# Mutating a minibinder against a Flavobacteriales cysteine dioxygenase

The target was cysteine dioxygenase from Flavobacteriales, possibly just one domain of it.

Target sequence: MKNTAGLQSLRQVLDDLVTKKPLSFEEICDLLFTYDYNDFNKIFPLSVTEVERGTYQRIPIYSGDVVAFIMLWGIDNCSAIHDHGNYDGRIKILKGSLTEVSYRKNSNFIEYDARTFANQGDIFAEELGGIHSIINNCEEISASLHIYRTSKLDLEGCKIFDTENRRIAILSKEATSCSWDLPENCYKEIFFI

Starting binder: MRELIREQDDEEYGVLVKAYDNGEVDVRLYDSSTKFSGSAVYDIGEDEPSRVKAGSLSVRLNRDSRTLEVYENGKIKKVLKVF

Co-folded model of the target and the binder:
């Protein structure tokens, strides 16, 4: 039961976020996480967006002192292992299911830390300085709502990690996703450990 | 075809554990303070089972002692007997 008598429409909520006094990161999370996939799909082109197998799409839905995106995860997709730099965030599964694989730094590089399944309705944290990869578990497109404590909309400066080849890339503002399969101009720097 | 042999619902830390006769252990975490949640399926035969996390809460299966170790903010707070 996501909509009850007296609950504001998502469109009104998003309009209020732009036009009224700023809400805190926690208030925005608590507010936006009450809405479901169908509510977001009335405003944003979620169900009509094609997502290539092995890729994901980022759909911006709000931008202020806090940013919010919906990620559409293609079948068989696994994001590159990546960090978010100087900000934290929260993720809610709107449709389907995802696995978060987390890593931690050690003296040499990074090492595996944890693996957590997240089903529709689950919420999990992206910790400050956290390193992780996201896997779509479904034979269909999964969708997740990501809210970040930052005003930055692009991926510039985010790092991606390759444990097999022991390399790190720093993404440019041209990067559309955390992936090793982007055009060369999406990487500011690639270096080996 | 797996059969449930033990179930524990630890409301203090929001941990639900189900152990099965095939050696699988289903774990569900819910951290009421942050509303973070997550789950995992462990296999007692794995050499180094994964952790599962939900906010400040995490768990790890200790296969030698057949226990689930519950951590809050990286500190062990409780040990649940799984089998």
């Amino acid at each position: 039961m996501k909509n009850t008598a007296g609950l504001q429409s998502l469109r009104q909520v998003l309009d209020d976020l732009v036009t009224k006094k700023p809400l805190s990161f926690e208030e925005i999370c608590d507010l936006l996480f009450t809405y479901d996939y169908n509510d977001f799909n009335k405003i944003f082109p979620l169900s009509v967006t094609e997502v290539e197998r092995g890729t994901y799409q980022r759909i911006p839905i709000y931008s202020g002192d806090v940013v919010a995106f919906i990620m559409l995860w293609g079948i068989d997709n696994c994001s590159a292992i990546h960090d978010h730099g100087n900000y934290d965030g929260r993720i809610k599964i709107l449709k389907g299911s995802l696995t978060e694989v987390s890593y931690r730094k050690n003296s040499n590089f990074i090492e595996y830390d944890a693996r957590t399944f997240a089903n529709q309705g689950d919420i999990f944290a992206e910790e400050l300085g956290g390193i992780h990869s996201i896997i779509n578990n479904c034979e269909e497109i999964s969708a997740s709502l990501h809210i970040y404590r930052t005003s930055k909309l692009d991926l510039e400066g985010c790092k991606i990690f390759d444990t097999e080849n022991r390399r790190i890339a720093i993404l440019s503002k041209e990067a559309t996703s955390c992936s090793w399969d982007l055009p060369e101009n999406c990487y500011k720097e690639i270096f080996f450990i | 075809m797996r059969e449930l042999i033990r179930e524990q619902d630890d409301e203090e830390y929001g941990v639900l554990v189900k152990a099965y006769d095939n050696g699988e252990v289903d774990v569900r975490l819910y951290d009421s303070s942050t509303k973070f949640s997550g789950s995992a399926v462990y296999d007692i035969g794995e050499d180094e089972p994964s952790r599962v996390k939900a906010g400040s809460l995490s768990v790890r299966l200790n296969r030698d002692s057949r226990t689930l170790e519950v951590y809050e903010n990286g500190k062990i707070k409780k040990v649940l007997k799984v089998f």

Every structure here, and every gain or loss in binding, is a computational estimate rather than a measurement.

## Binder strands 3, 4 and 5

The first mutant was R51K, in strand 5. The binder's R51 rested against target A114, made a backbone hydrogen bond with target R115 and sat near the like-charged target R104. The takeaway for R51K: predicted binding deteriorated relative to the starting design, which remained the baseline. The mutant had no reliable pose. Lysine keeps the charge, so arginine's length or flat guanidinium group may have mattered.

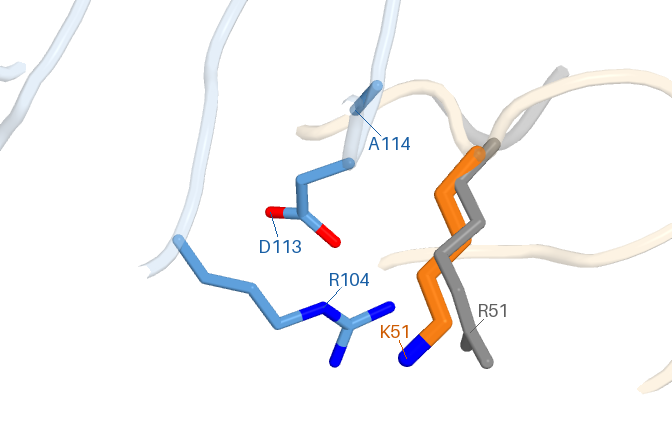
R51K laid onto the baseline pose near target R104, D113 and A114, with the old side chain gray, the new one orange and target residues blue. Each close-up shows one of several predicted models, with close polar atoms joined by dashes; the description keeps to bonds found in a majority of the models.

V41E changed a strand 4 valine that only grazed target F117. The binding outlook was likely negative, and the mutation was dropped. The complex could not be modelled with confidence, and so faint an original contact did not explain why.

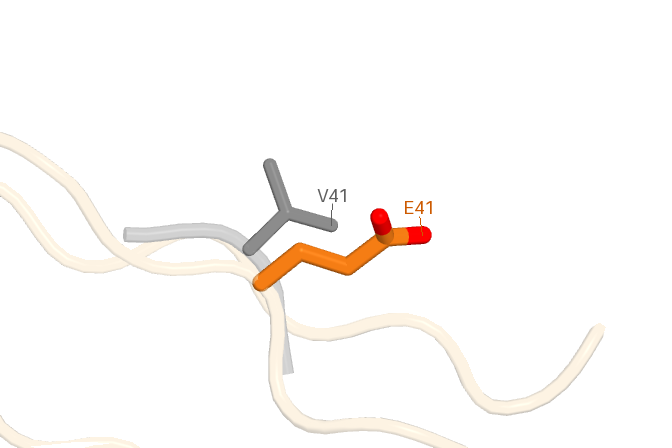
V41E laid onto the baseline pose, with no target residue close enough to draw.

S39Q, also in strand 4, replaced a serine whose backbone hydrogen-bonded to that of target F117. In the computational screen, S39Q was predicted to weaken binding, so serine stayed. No dependable pose emerged. Glutamine can make the same backbone bond, which suggested that a longer side chain fitted poorly where the strands met.

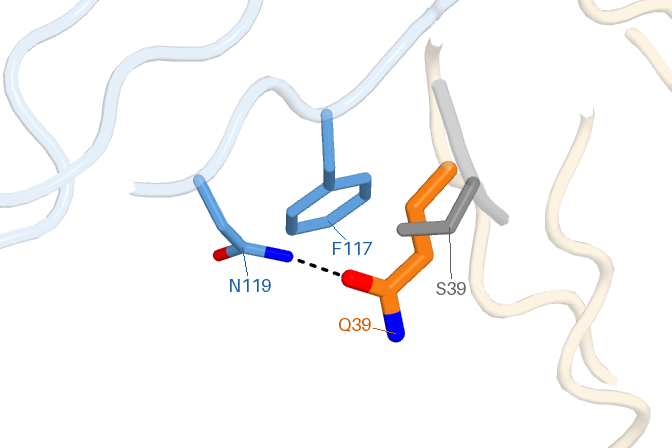
S39Q beside target F117 and N119.

R28Y removed a strand 3 arginine that formed a salt bridge with target D122. This change in the binder weakened modelled binding to the target and was discarded. Its placement was uncertain, but a neutral tyrosine cannot replace a charge pair, and that was the likely cost.

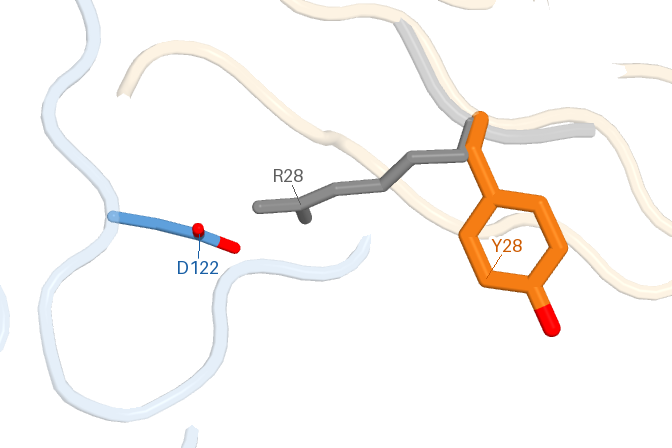
R28Y laid onto the baseline pose next to target D122.

K53T altered a strand 5 lysine that lay against target A114, hydrogen-bonded through the backbone to T116 and formed a salt bridge with E127. The takeaway: expected binding fell, and lysine was retained. There was no trustworthy pose to inspect. Threonine suits strands, but it probably lacked the reach and positive charge this site called for.

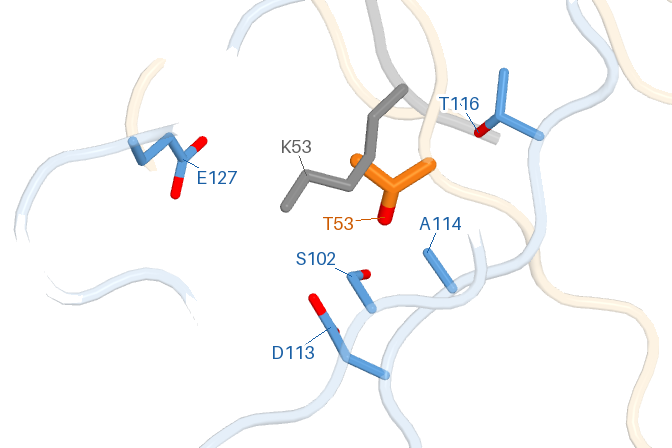
K53T laid onto the baseline pose among target S102, D113, A114, T116 and E127.

A40I enlarged a strand 4 alanine in marginal contact with target R115 and F117. Its predicted binding outlook was negative, so the baseline stood. The docking was again unresolved. A branched side chain may have crowded the paired strands instead of filling a gap.

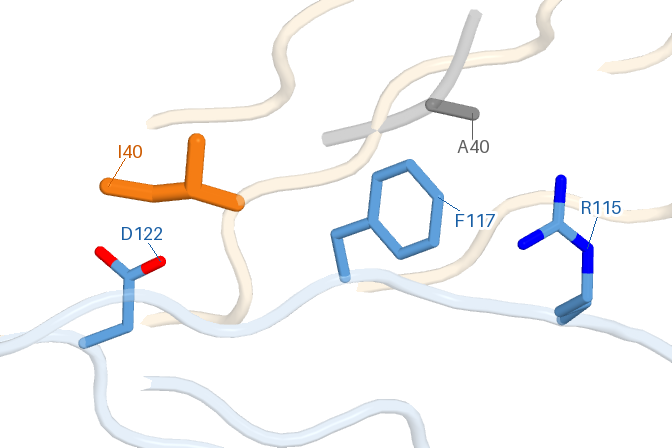
A40I laid onto the baseline pose near target R115, F117 and D122.

S39K returned to the serine paired with the backbone of target F117. The screen predicted weaker binding, and the mutation was set aside. As with glutamine, no convincing pose formed. Since neutral and charged replacements both did worse, length seemed a likelier problem than charge.

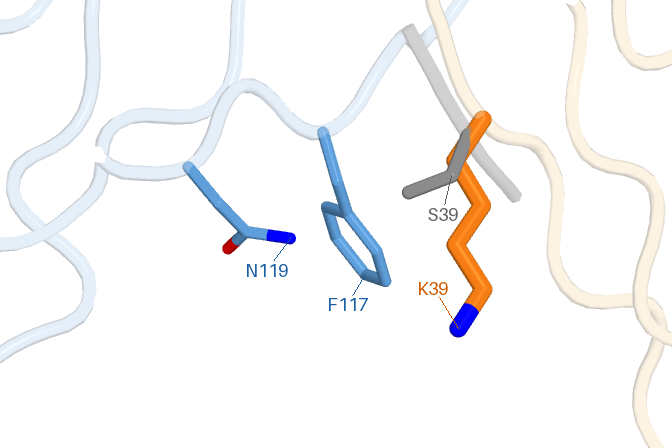
S39K laid onto the baseline pose beside target F117 and N119.

## Binder position 36 and the loop at E48

F36L changed a strand 4 phenylalanine nestled against target R90, I123, F124 and A125. Leucine here strengthened predicted binding to the target, and this mutant became the baseline. Binder L36 still touched target I123, F124 and A125 but no longer R90, and binder K53 lost its salt bridge to target E127. Those losses did not explain a gain. Possibly the rigid ring had been an awkward fit for this largely nonpolar patch.

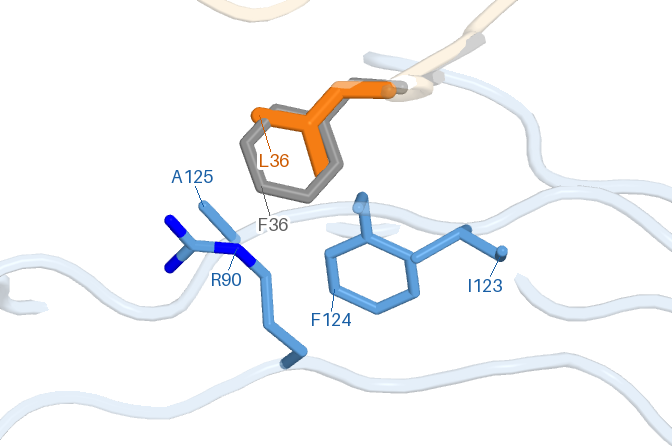
F36L with target R90, I123, F124 and A125.

E48K reversed the charge of a binder loop glutamate that formed a salt bridge with target R115. The takeaway for E48K: computed binding deteriorated sharply, and it was not kept. The mutant had no well-defined pose. Putting lysine opposite arginine presumably turned an attraction into a repulsion.

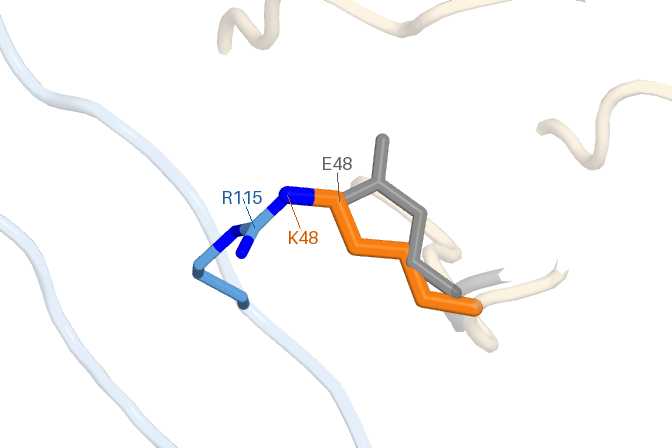
E48K laid onto the baseline pose opposite target R115.

L36M replaced the leucine sitting against target I123, F124 and A125. The binding outlook was likely positive, and methionine entered the baseline. Binder M36 kept those neighbours and also reached target R90, while binder K53 regained its backbone hydrogen bond to target T116. Methionine is long, unbranched and flexible, so it may have covered the same surface as phenylalanine without having to fit a ring.

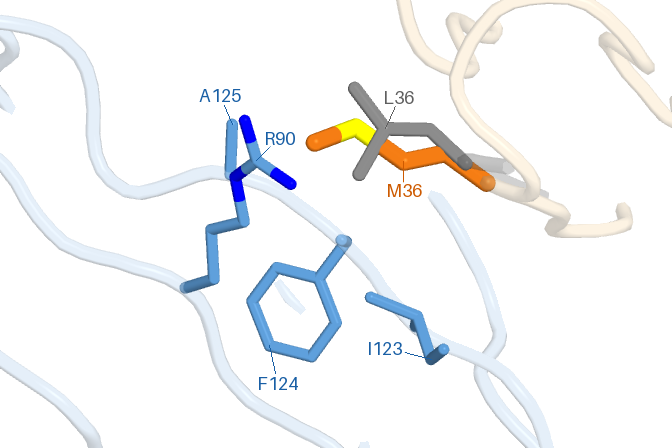
L36M with target R90, I123, F124 and A125.

## Along the strands and the loop at P49

V41E was then tried on the M36 baseline, where the binder's valine had no persistent target contact. This time the screen predicted stronger binding, and the mutation was carried forward. Binder E41 lay against target F117, and binder K53 picked up a hydrogen bond to target S102. The longer side chain may have supplied the reach to that ring. The only sequence difference from the earlier attempt was F36M, so glutamate's benefit appeared to depend on the background, perhaps on how the strand was seated.

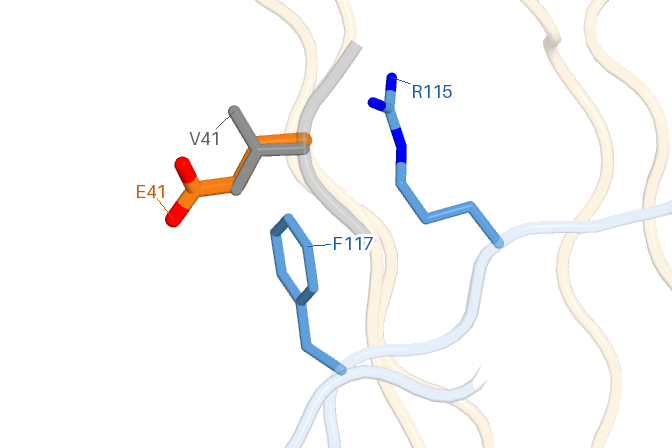
V41E near target R115 and F117.

R51K also came up again. In this baseline, binder R51 formed a salt bridge with target D113, alongside its A114 contact and backbone bond to R115. Lysine greatly weakened modelled binding to the target, so arginine stayed. Binder K51 kept the D113 and A114 interactions, but lost the backbone bond and sat near positive target R104. Binder K53 also lost its bond to target S102. Arginine had been near R104 in the starting design too, so disturbed strand pairing seemed a better explanation than repulsion alone.

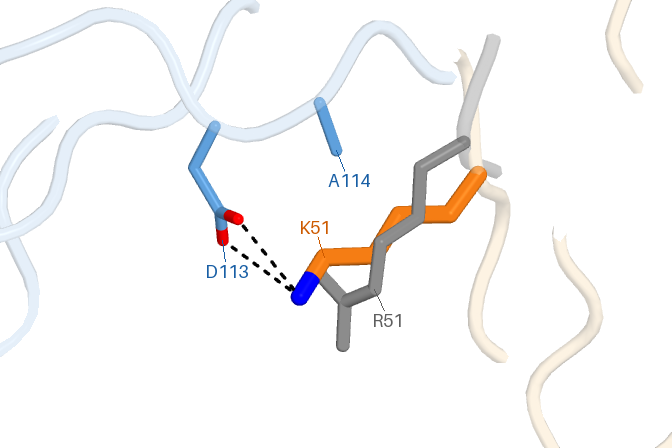
R51K beside target D113 and A114.

P49K replaced a binder loop proline that leaned against target Y112. The takeaway here: predicted binding dropped steeply, leaving the baseline unchanged. No credible pose was obtained. Proline both stiffens a loop and sits well against aromatic rings, and a flexible lysine may have given up either advantage.

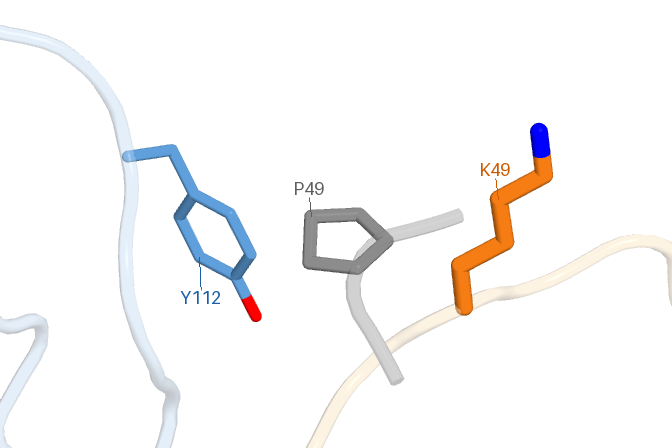
P49K next to target Y112.

V25I added a methyl group to a strand 3 residue with no lasting target contact. The predicted binding outlook was positive, and the mutant became the baseline. Isoleucine made no consistent contact either, so the interface did not account for the gain. Better packing within the binder was one possibility.

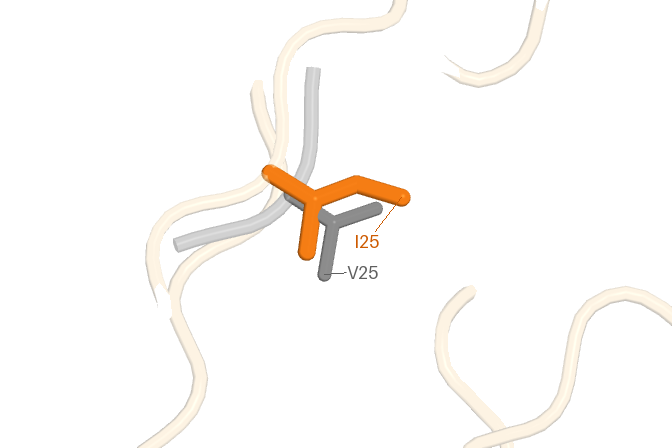
V25I, with no target residue close enough to draw.

M36L swapped out the methionine that touched target R90, I123, F124 and A125. In the screen, M36L was predicted to weaken binding substantially, so methionine remained. Leucine again fell short of target R90, and binder K53 lost its hydrogen bond to target S102. This agreed with the earlier preference for methionine over leucine. Reach alone could not be the reason, since phenylalanine had also touched R90, but reach combined with flexibility fitted all the results.

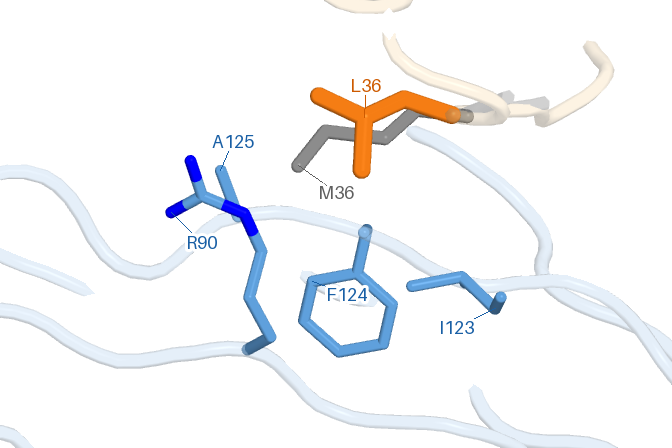
M36L with target R90, I123, F124 and A125.

## The whole interface

The best design was V25I+F36M+V41E. It was predicted to bind far better than the starting design, with a confidently modelled interface.

Final binder: MRELIREQDDEEYGVLVKAYDNGEIDVRLYDSSTKMSGSAEYDIGEDEPSRVKAGSLSVRLNRDSRTLEVYENGKIKKVLKVF

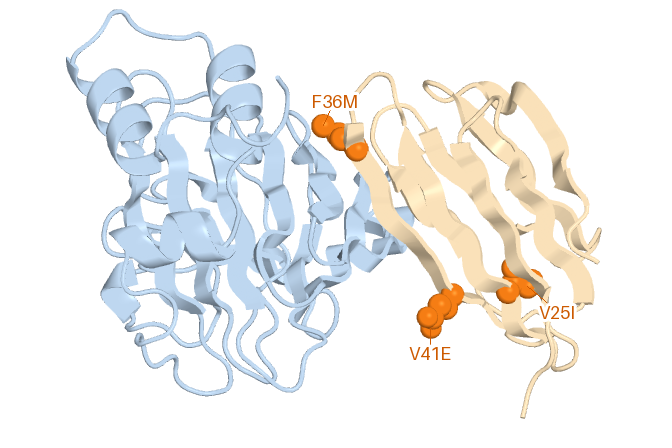
The final complex, with the target pale blue, the binder pale orange and the side chains that differ from the start as orange spheres.

The predictions favored a binder that paired its strands with the target's. Binder S37, S39 and R51 made backbone hydrogen bonds to target I123, F117 and R115, respectively. Binder S37 also hydrogen-bonded to target D122, and binder V52 rested on target T116, though neither was mutated. Small residues were preferred at binder positions 39 and 40. At 36, a flexible hydrophobic methionine did best against target R90, I123, F124 and A125.

The favored charged residues were binder R28 opposite target D122, E48 opposite target R115, and arginine rather than lysine at 51. Binder position 53 suited a long, positive lysine, which in the final model touched target A114, hydrogen-bonded to S102 and T116, and formed a salt bridge with D113. Proline was preferred at binder position 49, against target Y112.

Binder I25 and E41 were less transferable lessons. Neither was among the final model's main contacts, and E41 helped only once M36 was present. The predictions argued against adding bulk at 39 or 40, removing the charge at 28 or 53, reversing it at 48, replacing P49 with lysine, or assuming that conservative swaps such as R51K and M36L would be harmless.